# Reshaping a nanobody interface against a YbgC/FadM thioesterase

The starting design is a 114-residue nanobody (VHH) modelled against a YbgC/FadM family acyl-CoA thioesterase from Spirochaetota, possibly one domain of the full protein. All structures and outcomes here are computed, and none is measured.

Target: MKELRLKYKFNCRVYFSDTDAGGIVYHARYLDFAEHARTEALRSVFSSSQNELLSSDIAFVVKSINISYEKPGYLDDLITVETSLKEAKKFSAIFLQEVKRGDDILALLEVKVAAISLSKKRPVLIPEEIINALSI

Starting design: QVQLVESGGGLVQAGGSLRLSCAASGSTSGILVDGWYRQAPGKQRELVAAIYRRGDIVYADSVKGRFTLSRDNAKNTVYLQMNSLKPEDTAVYYCNVVAKKFYWGQGTQVTVSS

Modelled complex:
């Protein structure tokens, strides 16, 4: 795969509720930061409910996550989650995500998702327009 | 289903400016991303700038701060304002829209002389 893809950036603040005693980000909170970032990347394609044609009944569910913790995050940090699409197949996609504070990488994630129909509760093909939009 | 009409290319001295325009017509309601790509001789086509339907804009690192993408939704037209042009910006620039498939303009030559 030729890597000319631009990363989608999502900024968020570390709040008290994201930390353990001592003000260090609790490890599980990185999964939430990453999820929010993936949601915002997908939202960049859909600006409103009028863009619900095919995708309104499609949800991405996580099949697996690989995460490594590189440096601690602290209370009141401003972090950026950078999201890119590593690969896409008919029914699944893999996202690469970097949780950063400035130039420091706090966590690295590889997230495999699958598309399902919410109403029919079964696998569905990922709409080509979504893949195309995320692959620019 | 989507037709793209590009304009605004040409020859300019280094440090100069150009504004590219791309008007879309036809079945435009399914467009999710509008943008510009470029291809220099012997190189692969690369993304220059894109604007998502929600309004988020992304730029290639090589053009950040020098190029500005904007969209006029009433006219279904996107503009690429290119300032502080460099000889390495010389390329054929292609308008692109993304829907169920990628649609491309015919390309417009931009040549930046030293």
């Amino acid at each position: 795969m030729k890597e000319l893809r631009l990363k989608y950036k999502f900024n968020c603040r570390v709040y008290f509720s994201d930390t353990d005693a001592g003000g260090i980000v609790y490890h599980a909170r990185y999964l939430d930061f990453a999820e929010h970032a993936r949601t915002e990347a997908l939202r960049s394609v859909f600006s409103s409910s009028q863009n619900e044609l095919l995708s309104s009944d499609i949800a991405f569910v996580v099949k697996s996550i690989n995460i490594s913790y590189e440096k601690p995050g602290y209370l009141d940090d401003l972090i950026t989650v950078e999201t890119s699409l590593k690969e896409a197949k008919k029914f699944s996609a893999i996202f690469l995500q970097e949780v950063k504070r400035g130039d420091d990488i706090l966590a690295l994630l590889e997230v495999k998702v699958a598309a399902i129909s919410l109403s029919k509760k079964r696998p569905v093909l990922i709409p080509e327009e979504i893949i195309n939009a995320l692959s620019i | 289903q989507v037709q793209l009409v590009e304009s605004g290319g040409g020859l300019v001295q280094a440090g100069g400016s150009l504004r590219l325009s791309c008007a879309a017509s036809g079945s435009t309601s399914g467009i999710l991303v509008d943008g510009w790509y470029r291809q220099a001789p012997g190189k692969q086509r690369e993304l220059v700038a894109a604007i998502y339907r929600r309004g988020d804009i992304v730029y290639a690192d090589s053009v950040k701060g020098r190029f500005t993408l904007s969209r006029d939704n009433a006219k279904n037209t996107v503009y690429l304002q290119m300032n502080s042009l460099k000889p390495e910006d010389t390329a054929v620039y292609y308008c692109n829209v993304v829907a169920k498939k990628f649609y491309w303009g015919q390309g417009t030559q931009v040549t930046v002389s030293s």

Numbering runs sequentially along each chain, with no antibody scheme. In CDR1, L32 and V33 lie against the target's A133, and L32 also reaches V45 and E129. CDR2 covers the region around the target's S44, while CDR3 meets its N132. The binder's L47 and V58 rest on the target's L6.

Each variant is built on the best design so far, the parent sequence, and compared with it. Substitutions always name binder residues.

## 1. V33->I + K100->Y + F102->M

V33 in CDR1 touches the target's A133. In CDR3, K100 makes a backbone hydrogen bond to the target's N132, and F102 leans on the same residue.

The variant's predicted grip is looser than before, so the parent sequence stays. No reliable pose emerges, and the loss cannot be assigned to any one substitution.

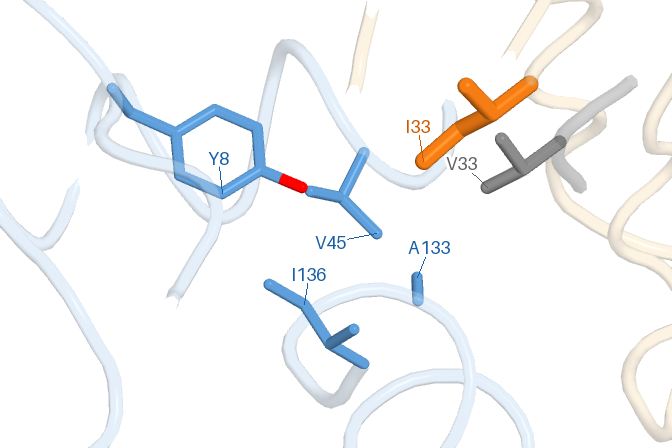
V33->I near the target's Y8, V45, A133 and I136, with the old side chain gray, the new one orange and target residues blue. Dashes in these pictures mark polar contacts in a single prediction; a bond that most other predictions lack is treated as absent in the text.

## 2. R54->L + F102->K

R54 in CDR2 forms a salt bridge with the target's E40 and lies against S44 and the like-charged R43. F102 contacts the target's N132.

The computed affinity comes out behind that of the parent sequence, which is retained. The binder's placement is uncertain. Leucine cannot keep the salt bridge and lysine removes an aromatic surface, so either could contribute.

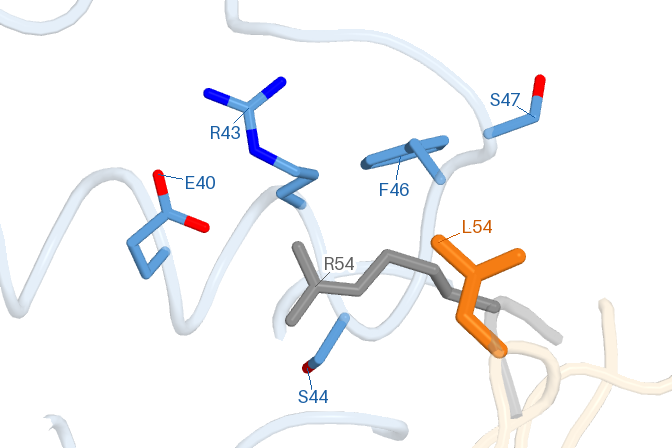
R54->L beside the target's E40, R43 and S44.

## 3. V33->I + V98->T

Both valines touch the target's helical A133, and V98 in CDR3 also meets N132.

The binder's modelled hold is weaker, and neither substitution is kept. There is no dependable pose to inspect. Isoleucine may crowd the small alanine, or threonine's hydroxyl may suit this nonpolar spot poorly.

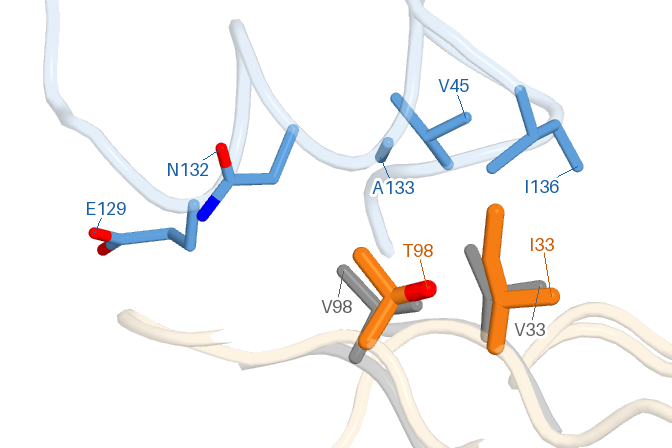
V98->T + V33->I near the target's N132 and A133.

## 4. V33->L + R54->E + F102->I

V33 contacts the target's A133, R54 pairs with its E40, and F102 rests on its N132.

This variant is predicted to bind worse than the parent sequence and is set aside. Its position on the target is unresolved. Glutamate could repel the target's E40, although it might also attract R43, and the other substitutions cloud the cause.

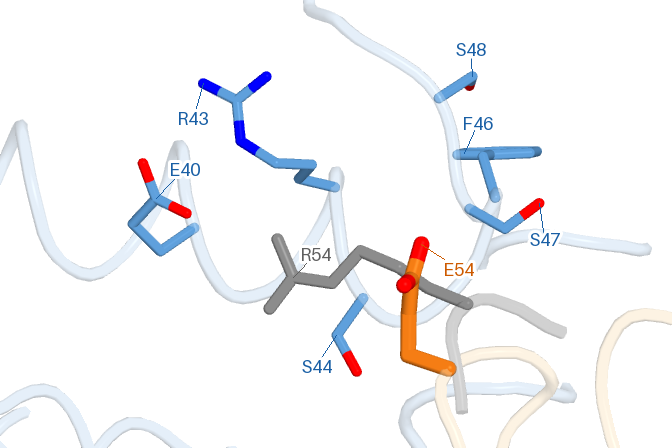
R54->E beside the target's E40, R43 and S44.

## 5. Y52->F + R54->S

Y52 in CDR2 lies against the target's S44, V45 and I136. R54 sits close to both E40 and R43 of the target.

The predicted grip is tighter than before, and this variant becomes the parent sequence. F52 keeps the tyrosine's contacts and adds the target's L6 and Y8. S54 hydrogen bonds to the backbone of the target's S44 and touches S47, while the binder's D56 gains a hydrogen bond to S44.

Losing the hydroxyl may let the ring settle among nonpolar neighbors, and serine removes the repulsion from R43. Together, the changes apparently outweigh the lost salt bridge.

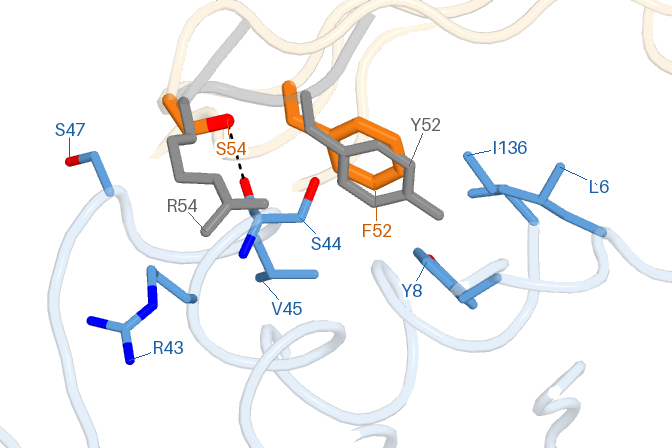
Y52->F + R54->S among the target's L6, Y8, S44, V45 and I136.

## 6. F102->N

The ring of F102 in CDR3 rests on the target's N132.

Set against the parent sequence, the expected affinity comes out behind, so phenylalanine stays. No trustworthy pose is found. Two asparagines can hydrogen bond in principle, but in this arrangement the ring's broad surface may be worth more.

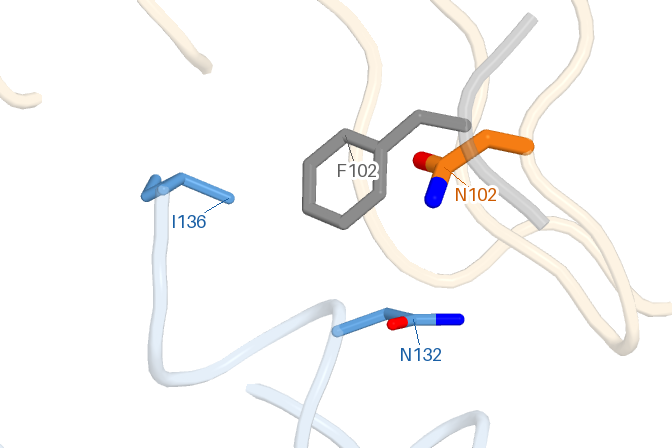
F102->N near the target's N132 and I136.

## 7. F52->I

F52 sits among the target's L6, Y8, S44, V45 and I136.

The modelled hold is much weaker, and the substitution is dropped. The binder has no well-defined placement. Isoleucine is also hydrophobic, so shape is the likelier problem: a short, branched side chain may not span the surface that the ring covers in this pose.

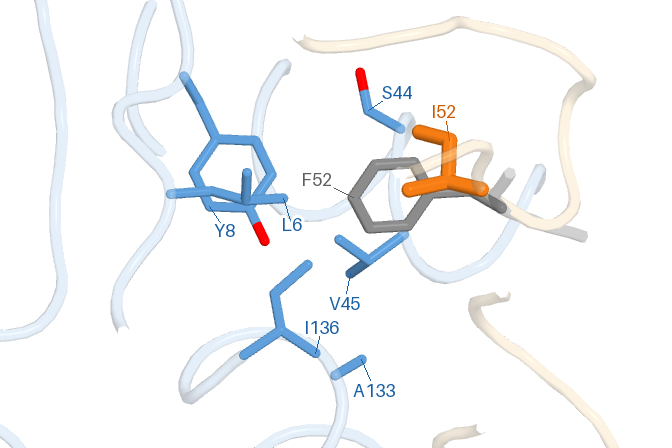
F52->I among the target's L6, Y8, V45 and I136.

## 8. D56->N

D56 in CDR2 hydrogen bonds to the target's S44.

Carrying D56->N, the binder is predicted to bind better, and it becomes the parent sequence. N56 touches the target's S44 without that hydrogen bond. Elsewhere, the binder's L32 reaches the target's I130, and S54 gains a backbone-to-backbone hydrogen bond with the target's V45. A neutral amide probably costs less to shield from water than a carboxylate, which may let the loop settle closer.

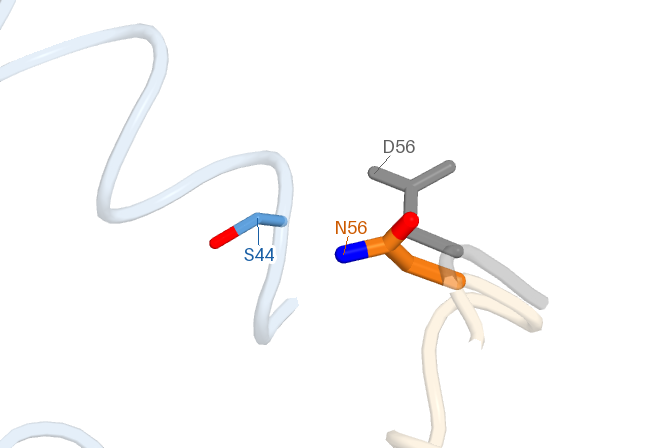
D56->N beside the target's S44.

## 9. F52->N + S54->L + F102->K

F52 contacts the target's L6, S44, V45 and I136. S54 hydrogen bonds to the target's backbone at S44 and V45 and touches F46. F102 still meets the target's N132.

The predicted grip is far tighter than before, making this the parent sequence. The pose shifts. N52 now lies against the target's L6 and Y8, L54 against Y8 and S44, and K102 against N132.

The binder's V33 and L47 gain contacts with the target's L6 and L4, respectively. Its R53 trades a salt bridge with the target's E52 for a hydrogen bond to the backbone of S44, while its L32 leaves the target's F46 and I130.

The gain plausibly comes from a better fit along the target's N-terminal segment, though no single substitution can be credited. L54 and K102 also appeared together in variant 2, with a worse prediction. Their value therefore seems to depend on the neighboring residues, here N52 and N56.

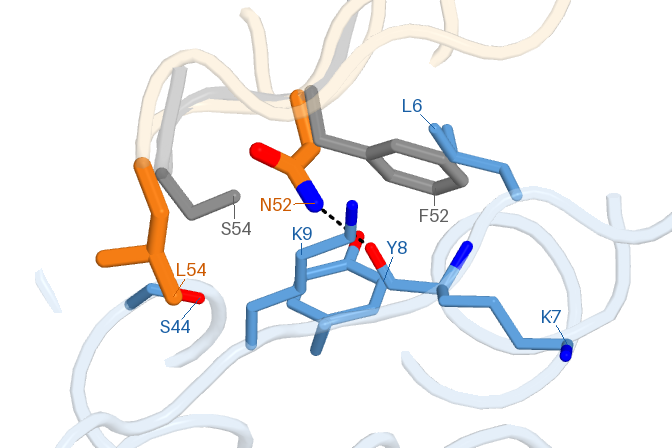
F52->N + S54->L near the target's L6, Y8 and S44, with the old binder laid onto the new pose.

## 10. N56->Q

In the shifted pose, N56 lies against the target's K9, a strand residue, and hydrogen bonds to its backbone.

The computed affinity comes out far behind, so asparagine remains. Q56 keeps both interactions and even adds contact with the target's Y8, so the contacts do not explain the loss. The longer side chain may make the same bond at a cost in strain or flexibility.

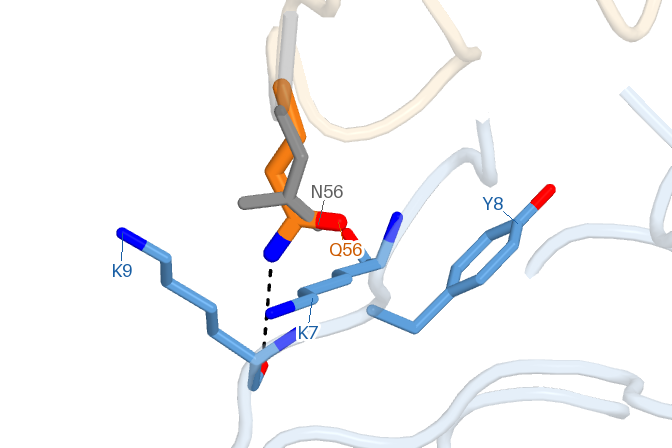
N56->Q beside the target's K7, Y8 and K9.

## 11. N52->S

N52 rests against the target's L6 and Y8.

The binder's predicted hold is much weaker, and the parent sequence stands. No convincing pose is obtained. Serine is polar too, but may be too short to fill the space that the amide occupies in the shifted pose.

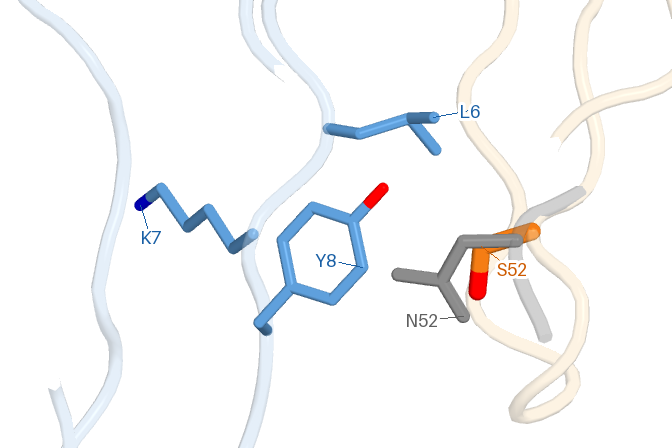
N52->S beside the target's L6, K7 and Y8.

## 12. Y59->F

Y59, at the end of CDR2, only grazes the target's L4.

The variant is expected to bind about as well as the parent sequence, which is kept. F59 is just as peripheral, suggesting that the hydroxyl contributes little to the interface.

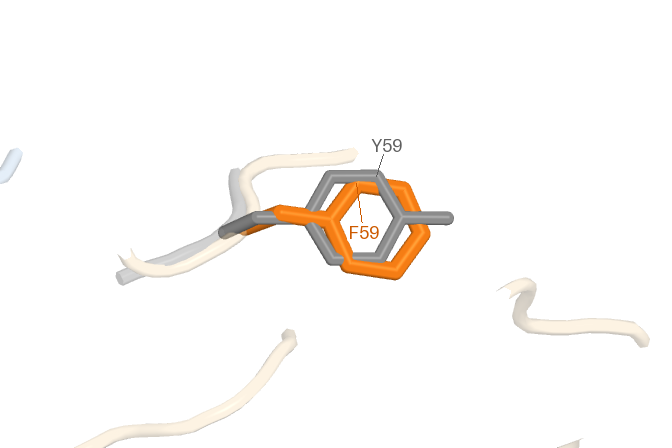
Y59->F, with no target residue close enough to be drawn.

## 13. N56->Y

N56 touches the target's K9 and hydrogen bonds to its backbone.

The modelled grip is far looser than before, and tyrosine is not adopted. The binder cannot be placed with confidence. Taken with the glutamine result, this suggests that the site favors a short amide over a longer side chain.

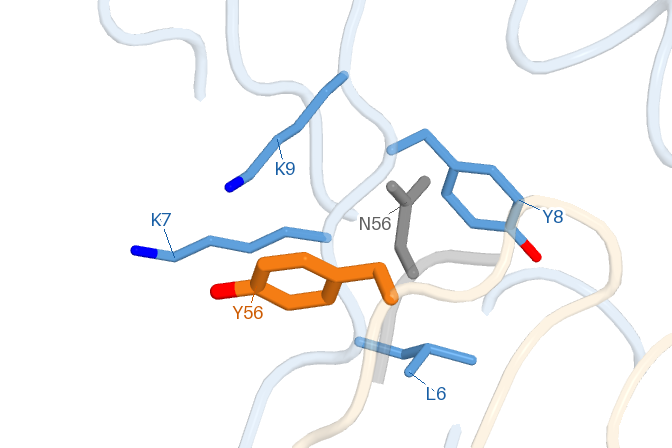
N56->Y near the target's L6, K7, Y8 and K9.

## 14. R53->G + L54->F + V58->L

All three positions lie in CDR2. R53 hydrogen bonds to the backbone of the target's S44 and touches S48. L54 meets the target's Y8 and S44, and V58 lies along its L4, R5 and L6.

The predicted affinity comes out far behind, leaving the parent sequence in place. The pose is uncertain. Glycine removes a side chain and loosens the loop, while the larger residues may crowd their sites, but these effects cannot be separated.

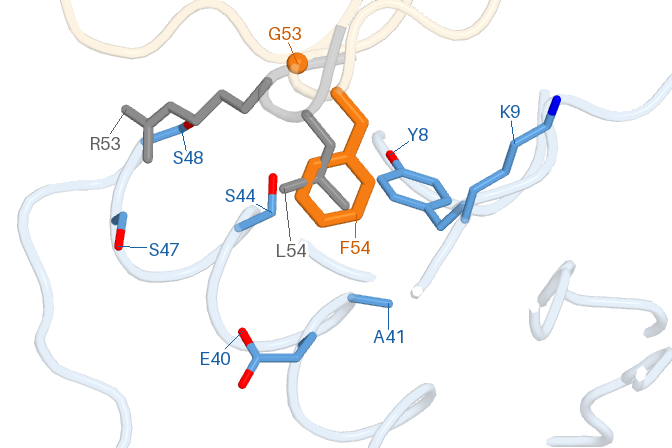
L54->F + R53->G near the target's Y8, S44 and S48.

## 15. S29->Q + R53->K + Y59->G

S29 in CDR1 brushes the target's S48, and Y59 brushes its L4. R53 contacts the target's S44 and S48, with a hydrogen bond to the backbone of S44.

The computed hold is much weaker, and none of the substitutions is carried forward. Q29 makes no consistent target contact, G59 remains marginal, and K53 only skims the target's S44, without the hydrogen bond. The binder's L54 loses the target's Y8 and its V98 loses A133, although its K100 gains a backbone hydrogen bond to N132.

Lysine keeps arginine's charge but lacks its flat, hydrogen-bonding guanidinium group, which may matter here. Glycine at 59 could also unsettle the binder's fold.

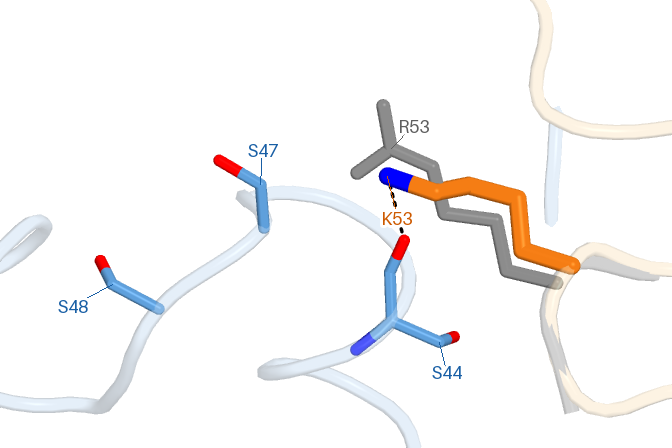
R53->K beside the target's S44, S47 and S48.

## The resulting design

The best design is variant 9, which differs from the start by Y52->N + R54->L + D56->N + F102->K. Its interface is modelled with confidence, and it is predicted to bind far better than the starting design.

Final sequence: QVQLVESGGGLVQAGGSLRLSCAASGSTSGILVDGWYRQAPGKQRELVAAINRLGNIVYADSVKGRFTLSRDNAKNTVYLQMNSLKPEDTAVYYCNVVAKKKYWGQGTQVTVSS

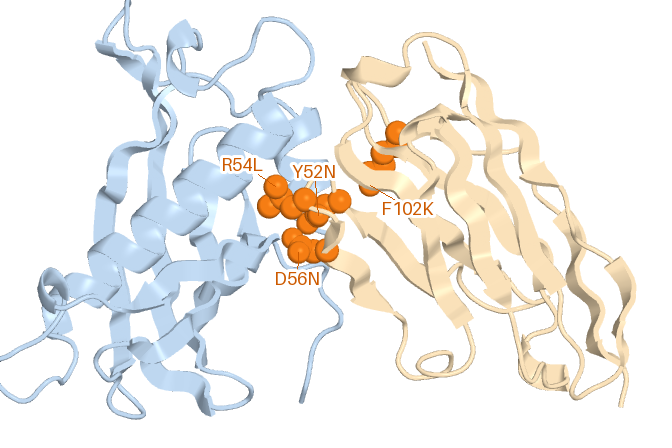
The whole final complex, with the target pale blue, the binder pale orange and side chains that differ from the start as orange spheres.

## What this target wants from a binder

The predictions favor a binder that bridges the target's N-terminal segment, from L4 to K9, and its helical surfaces around S44 and A133. CDR2 carries much of this interface. The clearest preferences are for asparagine at binder position 52, against the target's L6 and Y8, and at 56, bonding to the backbone of K9. Arginine at 53 and leucine at 54 complete the fit around the target's S44, though neither is tested alone.

Aliphatic side chains supply most of the remaining contact in the favored model. The binder's L47 and V58 cover the target's L4 to L6, while its L32, V33 and V98 gather around A133. K102 meets the target's N132, and position 59 tolerates either tyrosine or phenylalanine.

In this pose, the predictions argue against shortening position 52 or lengthening 56. More tentatively, they argue against replacing R53 or, on evidence from the starting pose, enlarging V33. They also caution against judging a substitution by its contacts alone, or assuming that its effect carries over when the pose changes.